The target was a bacterial EVE domain-containing protein.

Target sequence: MAWWLVKSEPETWSWDDHVRVGTQAWDGVRNAQAAGYLKAMAVGDRAFFYHSVNEKRIVGLVEVTAPAYPDPTDPTGRWVVVDFTAIKPVTRPVDLATIKAVPDLAHLALVRQSRLSVSPVDDAAAKLILALAEETI

Starting minibinder sequence: QTLAEIVREGFDQLFAEAENEAQRAHLRMRRPIMEAYVAQLPETAANRAITRRFFRLLRQFLNSRRGRREVRREARERERRDRLRNQ

Co-folded model of the target and the binder:
Amino acid sequence: MAWWLVKSEPETWSWDDHVRVGTQAWDGVRNAQAAGYLKAMAVGDRAFFYHSVNEKRIVGLVEVTAPAYPDPTDPTGRWVVVDFTAIKPVTRPVDLATIKAVPDLAHLALVRQSRLSVSPVDDAAAKLILALAEETI
Amino acid sequence: QTLAEIVREGFDQLFAEAENEAQRAHLRMRRPIMEAYVAQLPETAANRAITRRFFRLLRQFLNSRRGRREVRREARERERRDRLRNQ
């Protein structure tokens, strides 16, 4: 089981939207690095759901419930989606400023590659983020 | 039911439900891609479930406000490219 982070603009697709639907294909990814990360995900992997733009904070946890398959919104055939199923909101949202203040999280793509919408989170970093979010899973 | 049969039935149903030529063009572009994708997959219950989910999501996309807007944009871009090619 691996950890990931996925970014969404809450004005377009919020955590509350995802909870309402339950399981949703993560469509619309059009960056090669991000798509490569989607392809690397396995069923049972988990991701931090991050609200981008103005909020800049982790708000929820999702699980990969379908591995990569063709993005139905992509007529070219170049891009993929995975299905994410909502697990729960985090007890305490973790903002970007808090993450930047932790030296052991400085290597994360969330800090180093601000435009990358899908990125891996190593196990040690994930434990720190879960602790900051007051989560025990 | 095989993955190929699920794909055939899924596209046949969506073509029958299509509201306009922009949607039919989108489906026409997607069909061979999905056919090639499933041809590489083992015939398992999990892969059949994912394949059926693809068609549920594609139907949802085509019927959504966002999907209708994007599919119309695709159609306009194809027409522009076709005109430039025919100059």

All structures and outcomes were computed rather than measured, with effects on binding inferred from how the interfaces of predicted complexes scored.

## Trial 1: positions 26, 54 and 61

The binder was mutated from H to I at position 26, F to V at position 54 and F to H at position 61, and scored far below the starting design. No reliable pose was predicted. H26 had hydrogen-bonded to the backbone of target P72 and touched P75, while F54 had covered target Y69, P70 and P72, and F61 had met T73. Any of these changes could have been responsible.

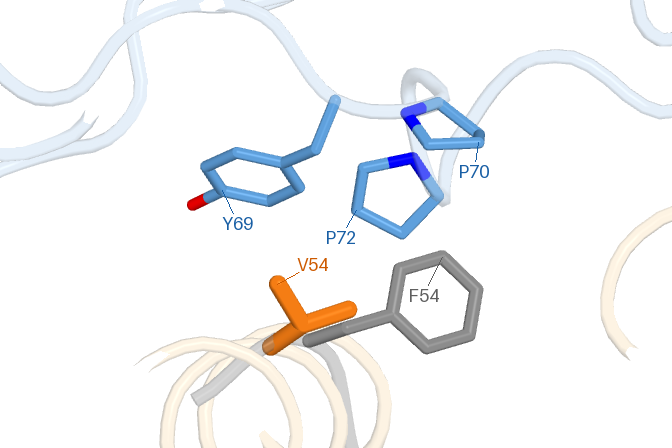
F to V at position 54, overlaid on the earlier pose near target Y69, P70 and P72, with the old side chain gray, the new one orange and target residues blue. In every panel, a dashed line is a polar contact in that particular model; a bond that most other predictions lack is treated as absent in the text.

## Trial 2: positions 54, 57 and 61

The calculation strongly disfavored F to M at position 54, L to A at position 57 and F to L at position 61, and could not place the binder with confidence. These residues of helix 3 had lain against target Y69, P70, P72 and T73. All the replacements were nonpolar but smaller, suggesting that hydrophobicity alone was insufficient.

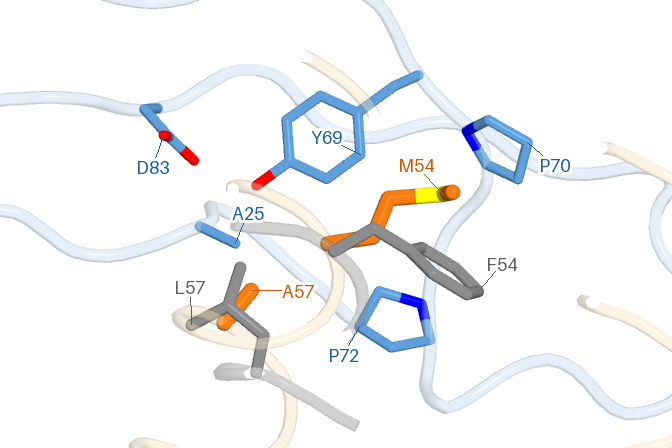
F to M at position 54 and L to A at position 57, with target Y69, P70 and P72.

## Trial 3: positions 58, 61 and 66

Combining L to F at position 58, F to L at position 61 and R to N at position 66 scored far below the starting design. The pose became uncertain. Previously, L58 had touched target P72, F61 had touched T73, and R66 had formed a salt bridge with D27. Altered packing and lost charge could not be told apart.

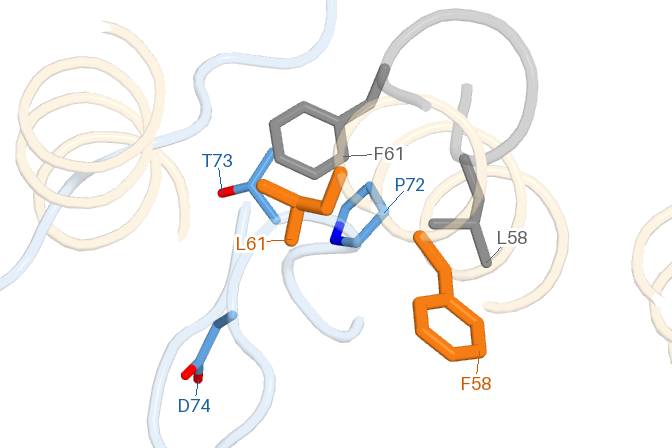
L to F at position 58 and F to L at position 61, overlaid on the earlier pose beside target P72, T73 and D74.

## Trial 4: position 37

Y to W at position 37 was strongly favored by the calculation, giving the best design so far. In helix 2, tyrosine had rested on target Y69 and P70 and hydrogen-bonded to the backbone of A68. Tryptophan kept the packing but not the bond. Its broader ring probably covered the aromatic and proline surfaces well enough to outweigh that loss.

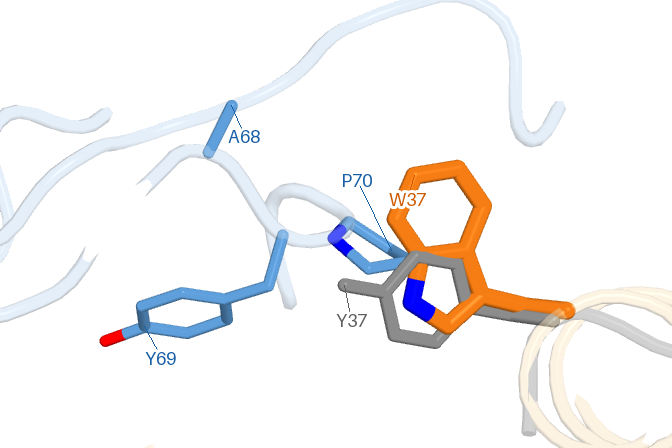
Y to W at position 37, with target A68, Y69 and P70.

## Trial 5: position 54

With F to L at position 54, the binder scored far below the best design so far. No dependable pose remained. This single mutation isolated the phenylalanine that had bridged target Y69, P70 and P72. A flat aromatic face appeared to suit those rings better than an aliphatic chain, consistent with the earlier variants carrying valine or methionine.

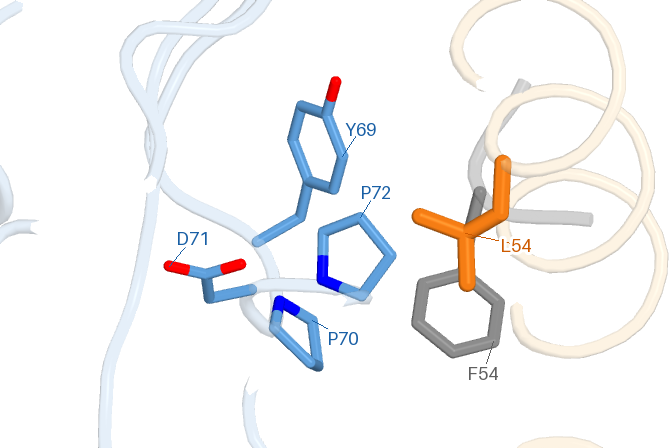
F to L at position 54, with target Y69, P70 and P72.

## Trial 6: position 26

The calculation favored H to R at position 26, and the mutation was carried forward with W37. Both side chains lay against target P75, while binder R30 lost its hydrogen bond to the backbone of target D71. The contacts did not explain the gain, although a positive charge may have suited a loop containing D71 and D74.

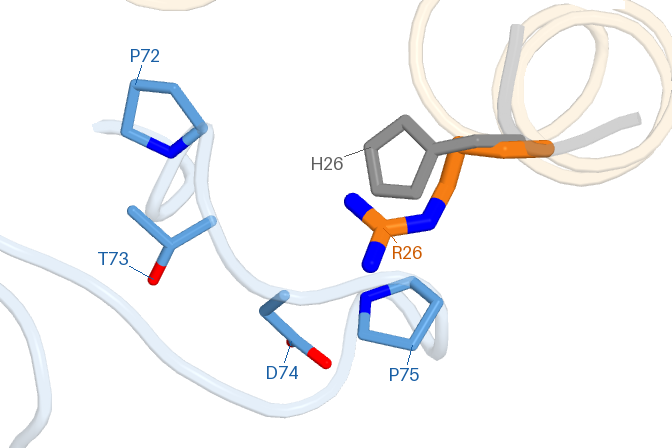
H to R at position 26, with target P72, T73, D74 and P75.

## Trial 7: positions 29, 30 and 53

A variant with M to K at position 29, R to S at position 30 and R to M at position 53 was strongly disfavored. Its placement was unreliable. M29 had only grazed target P75, but R30 had packed there and bonded to the D74 backbone. R53 had packed against target Y69 and D83, forming a hydrogen bond and a salt bridge, respectively. Methionine could replace neither polar interaction, a plausible but unisolated cause.

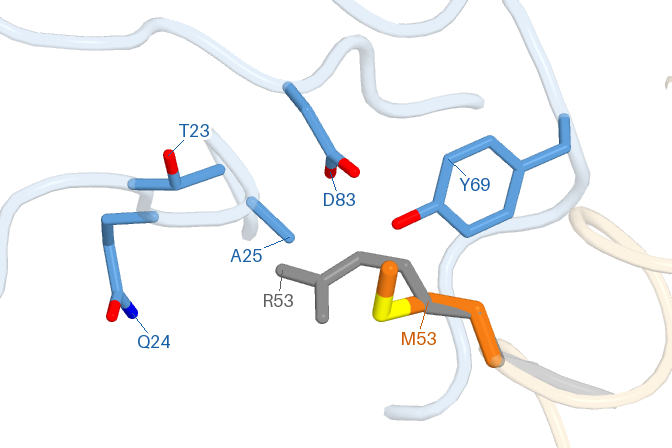
R to M at position 53, overlaid on the earlier pose near target Y69 and D83.

## Trial 8: position 58

L to E at position 58 scored far below the best design so far. Leucine had sat against target P72, and with glutamate no convincing complex emerged. A carboxylate was probably ill suited to a nonpolar proline ring flanked by acidic residues.

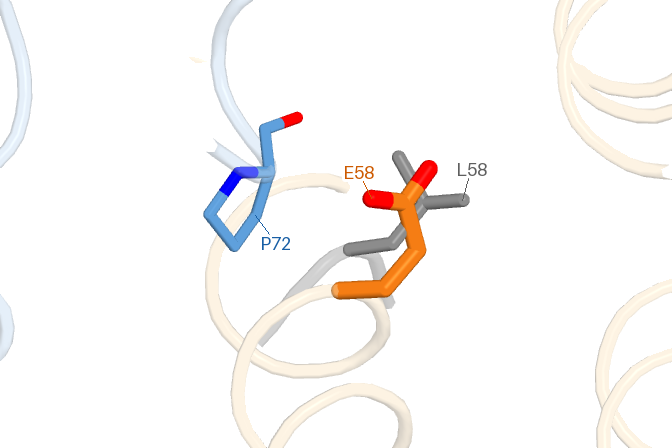
L to E at position 58, with target P72.

## Trial 9: positions 50, 58 and 74

Together, I to P at position 50, L to Q at position 58 and E to I at position 74 were heavily disfavored by the calculation. The binder had no well-defined pose. The original residues had contacted target P67 and Y69, P72, and P75, respectively. Proline may have distorted helix 3, and glutamine again made position 58 polar, but neither was tested alone.

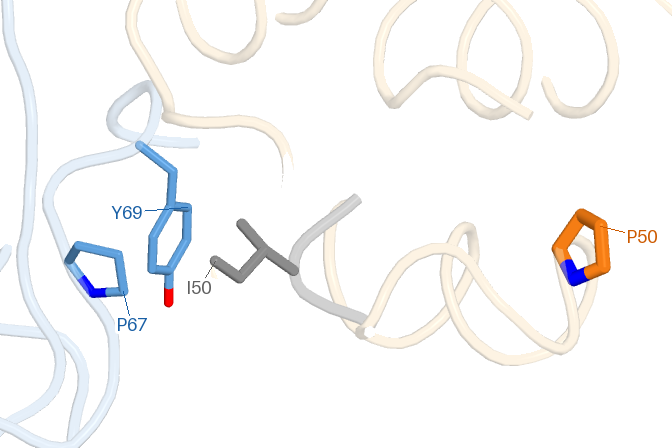
I to P at position 50, overlaid on the earlier pose beside target P67 and Y69.

## Trial 10: position 22

A to E at position 22 scored about level with the best design so far and was not retained. Neither side chain in this part of helix 2 contacted the target consistently, which probably explained the indifference to added charge.

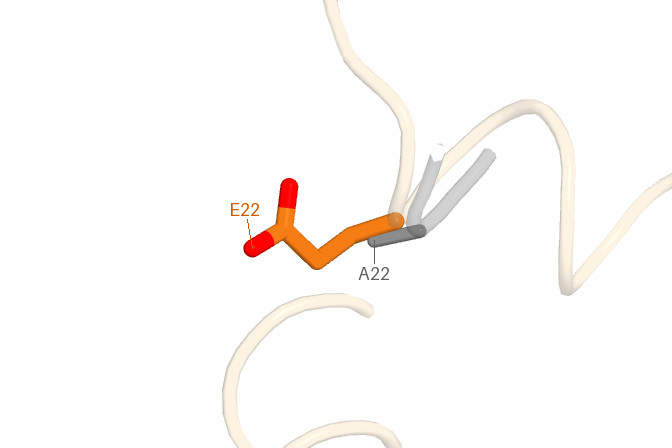
A to E at position 22, with no target residue near enough to be drawn.

## Trial 11: positions 34, 53 and 61

The calculation strongly disfavored M to F at position 34, R to L at position 53 and F to N at position 61. It yielded no trustworthy pose. M34 had touched target P70, R53 had engaged Y69 and D83, and F61 had rested on T73. The variant added bulk at the first site while removing a charge and an aromatic ring at the others, leaving the cause unresolved.

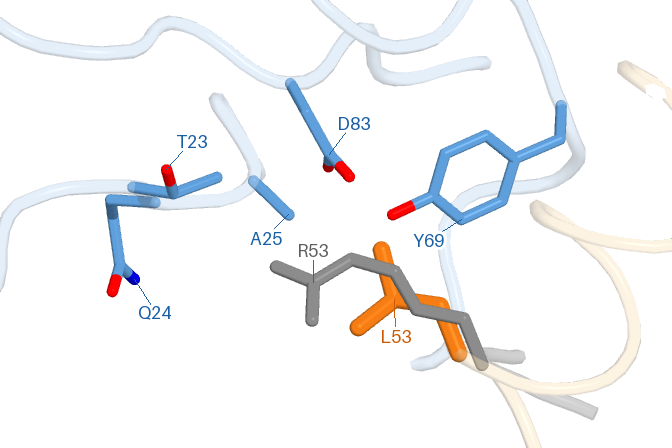
R to L at position 53, overlaid on the earlier pose near target Y69 and D83.

## Trial 12: positions 30, 45 and 55

R to H at position 30, A to P at position 45 and F to L at position 55 scored above the best design so far, and all were carried forward. Histidine kept arginine's contact with target P75 but lost its bond to the D74 backbone. Positions 45 and 55 had no lasting target contact before or after.

Elsewhere, binder F54 gained packing on target Y69, while binder M34, R53 and L58 ceased to pack on target P70, Y69 and P72, respectively. The helices may have settled differently, but no single mutation could be credited.

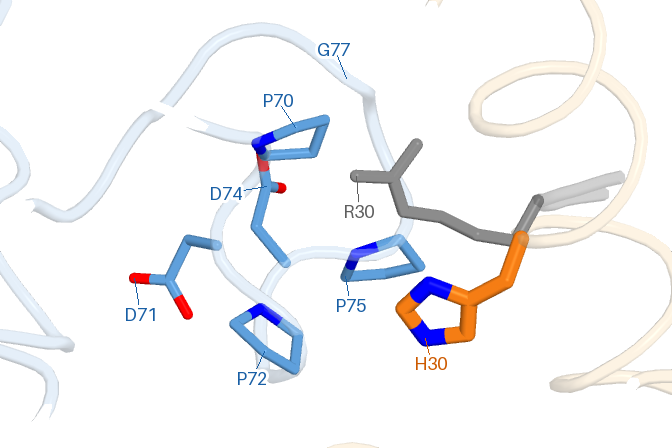
R to H at position 30, with target P72, D74 and P75.

## Trial 13: position 66, lysine

R to K at position 66 left the score essentially unchanged and was not adopted. By this stage the arginine, in helix 4, only brushed target D27 and T73, and lysine made no persistent contact. Those marginal contacts seemed dispensable when the positive charge was preserved.

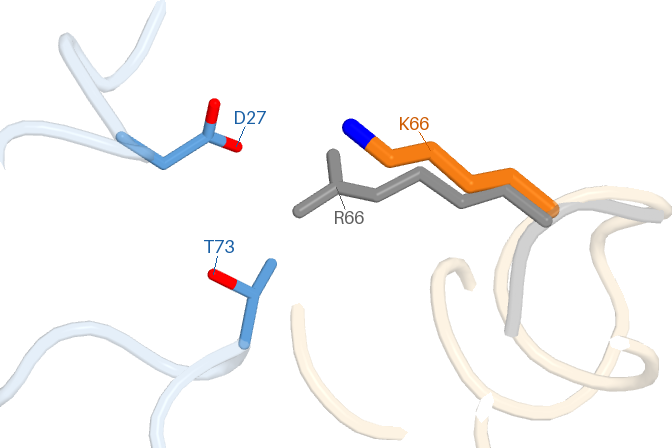
R to K at position 66, with target D27 and T73.

## Trial 14: position 66, leucine

R to L at position 66 scored far below the best design so far. Like lysine, leucine lacked a stable target contact, but here the pose shifted, and binder H30 came to pack on target P72 and bond to its backbone. Direct contacts did not account for the difference from lysine. Positive charge or polarity may have helped orient the binder.

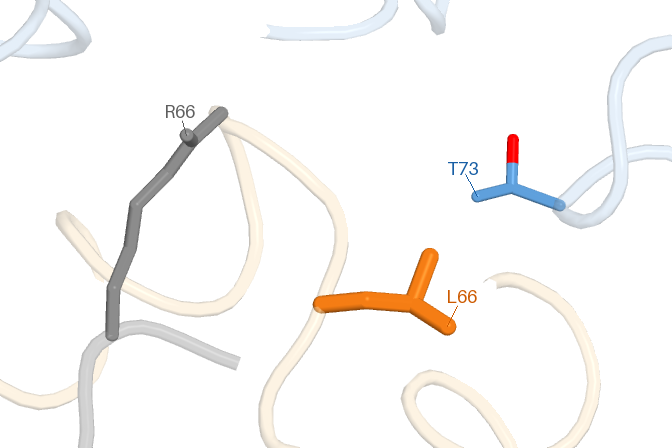
R to L at position 66 near target T73, with the old binder overlaid on the new pose.

## Trial 15: positions 30, 33 and 37

Mutating H to R at position 30, I to N at position 33 and W to V at position 37 was strongly disfavored. The predicted pose lost its certainty. H30 had met target P75, I33 had met T76 and G77, and W37 had covered Y69 and P70. Since earlier designs had accommodated R30, reduced nonpolar packing at position 33, 37 or both was the likelier cause.

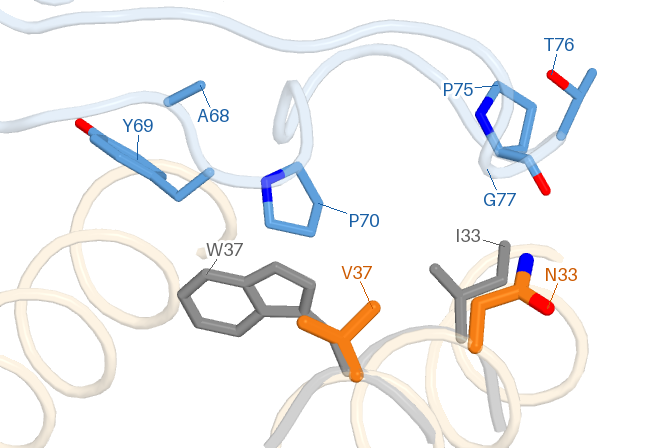
I to N at position 33 and W to V at position 37, overlaid on the earlier pose near target Y69, P70, T76 and G77.

## Trial 16: position 50, phenylalanine

The calculation heavily disfavored I to F at position 50. Isoleucine had touched both target P67 and Y69, whereas phenylalanine met only Y69. Binder R53 also stopped packing on target D83, and binder L57 on Y69. A regained salt bridge from binder R66 to target D27 did not compensate. The larger ring seemed to unsettle helix 3.

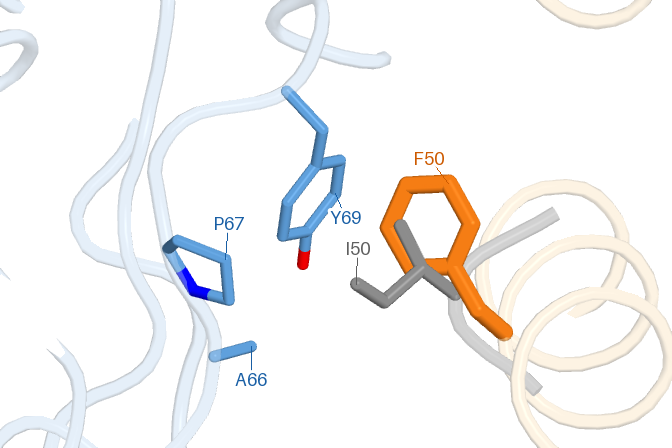
I to F at position 50, with target A66, P67 and Y69.

## Trial 17: position 50, tryptophan

I to W at position 50 scored far below the best design so far. Tryptophan kept target P67 and reached A66 but left Y69, which also lost its hydrogen bond from binder R53 and its packing with binder L57. Both aromatic substitutions thus suggested that extra bulk here disturbed neighboring contacts.

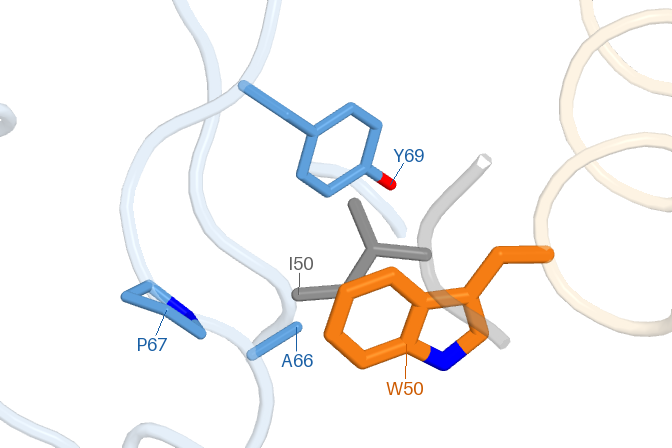
I to W at position 50, with target A66, P67 and Y69.

## Trial 18: positions 26, 29 and 70

R to L at position 26, M to V at position 29 and E to V at position 70 were disfavored by the calculation. Leucine still met target P75 but lacked the hydrogen bond that R26 had by then formed with the T73 backbone. V29 only skimmed target P75, T76 and G77, where methionine had packed on P75. Binder V70 reached P75, whereas glutamate had grazed T73.

Binder H30 exchanged target P75 for packing on P72 and a bond to the D74 backbone, and binder I33 exchanged target T76 for P70. The lost arginine bond and looser packing at position 29 may both have contributed.

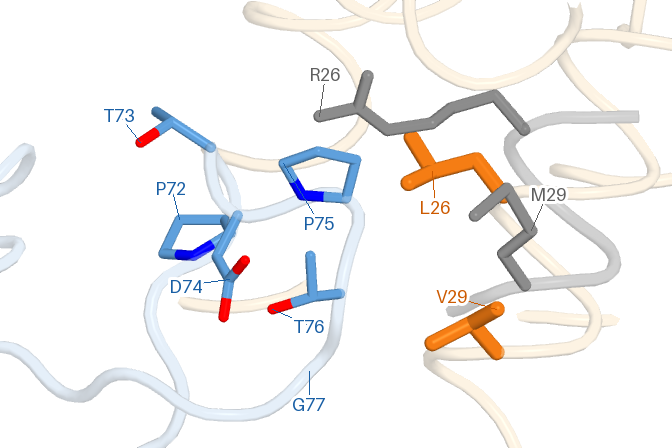
R to L at position 26 and M to V at position 29, with target T73, P75, T76 and G77.

## The final design and the target's preferences

The best design overall came from trial 12 and carried R26, H30, W37, P45 and L55. It scored far above the starting design, with a confidently predicted interface.

Final sequence: QTLAEIVREGFDQLFAEAENEAQRARLRMHRPIMEAWVAQLPETPANRAITRRFLRLLRQFLNSRRGRREVRREARERERRDRLRNQ

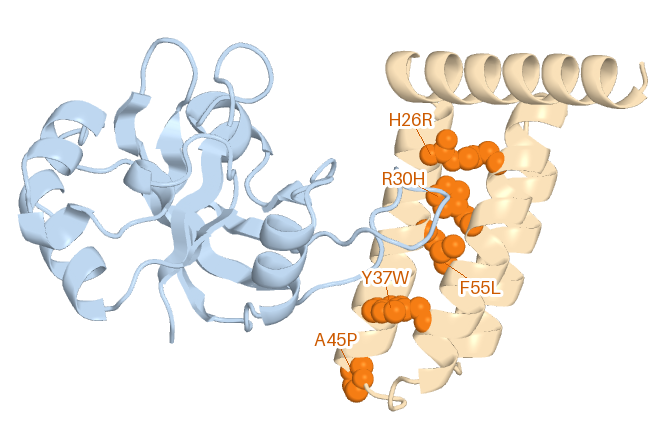
The final complex, with the target pale blue, the binder pale orange and side chains differing from the start as orange spheres.

The predictions favored a binder that covered the target's proline-rich loop from P67 to G77 with helices 2 and 3. Single mutations gave the clearest support to tryptophan at binder position 37 over target Y69 and P70, phenylalanine at 54 across Y69, P70 and P72, and a compact isoleucine at 50 against P67 and Y69. Arginine was preferred to histidine at 26, beside target P75.

Other contacts were tested only in combination. Binder M29 and H30 lay on target P75, and the nonpolar I33, L57 and F61 met T76 and G77, Y69 and P72, and T73, respectively. Binder R53 supplied a hydrogen bond to target Y69 and a salt bridge to D83.

The predictions argued against aliphatic residues at binder position 54, aromatic bulk at 50, an acidic residue at 58, and leucine in place of a positive side chain at 66. Overall, they favored side chains that fitted the target's tyrosine and proline rings closely, with basic residues toward its acidic edges.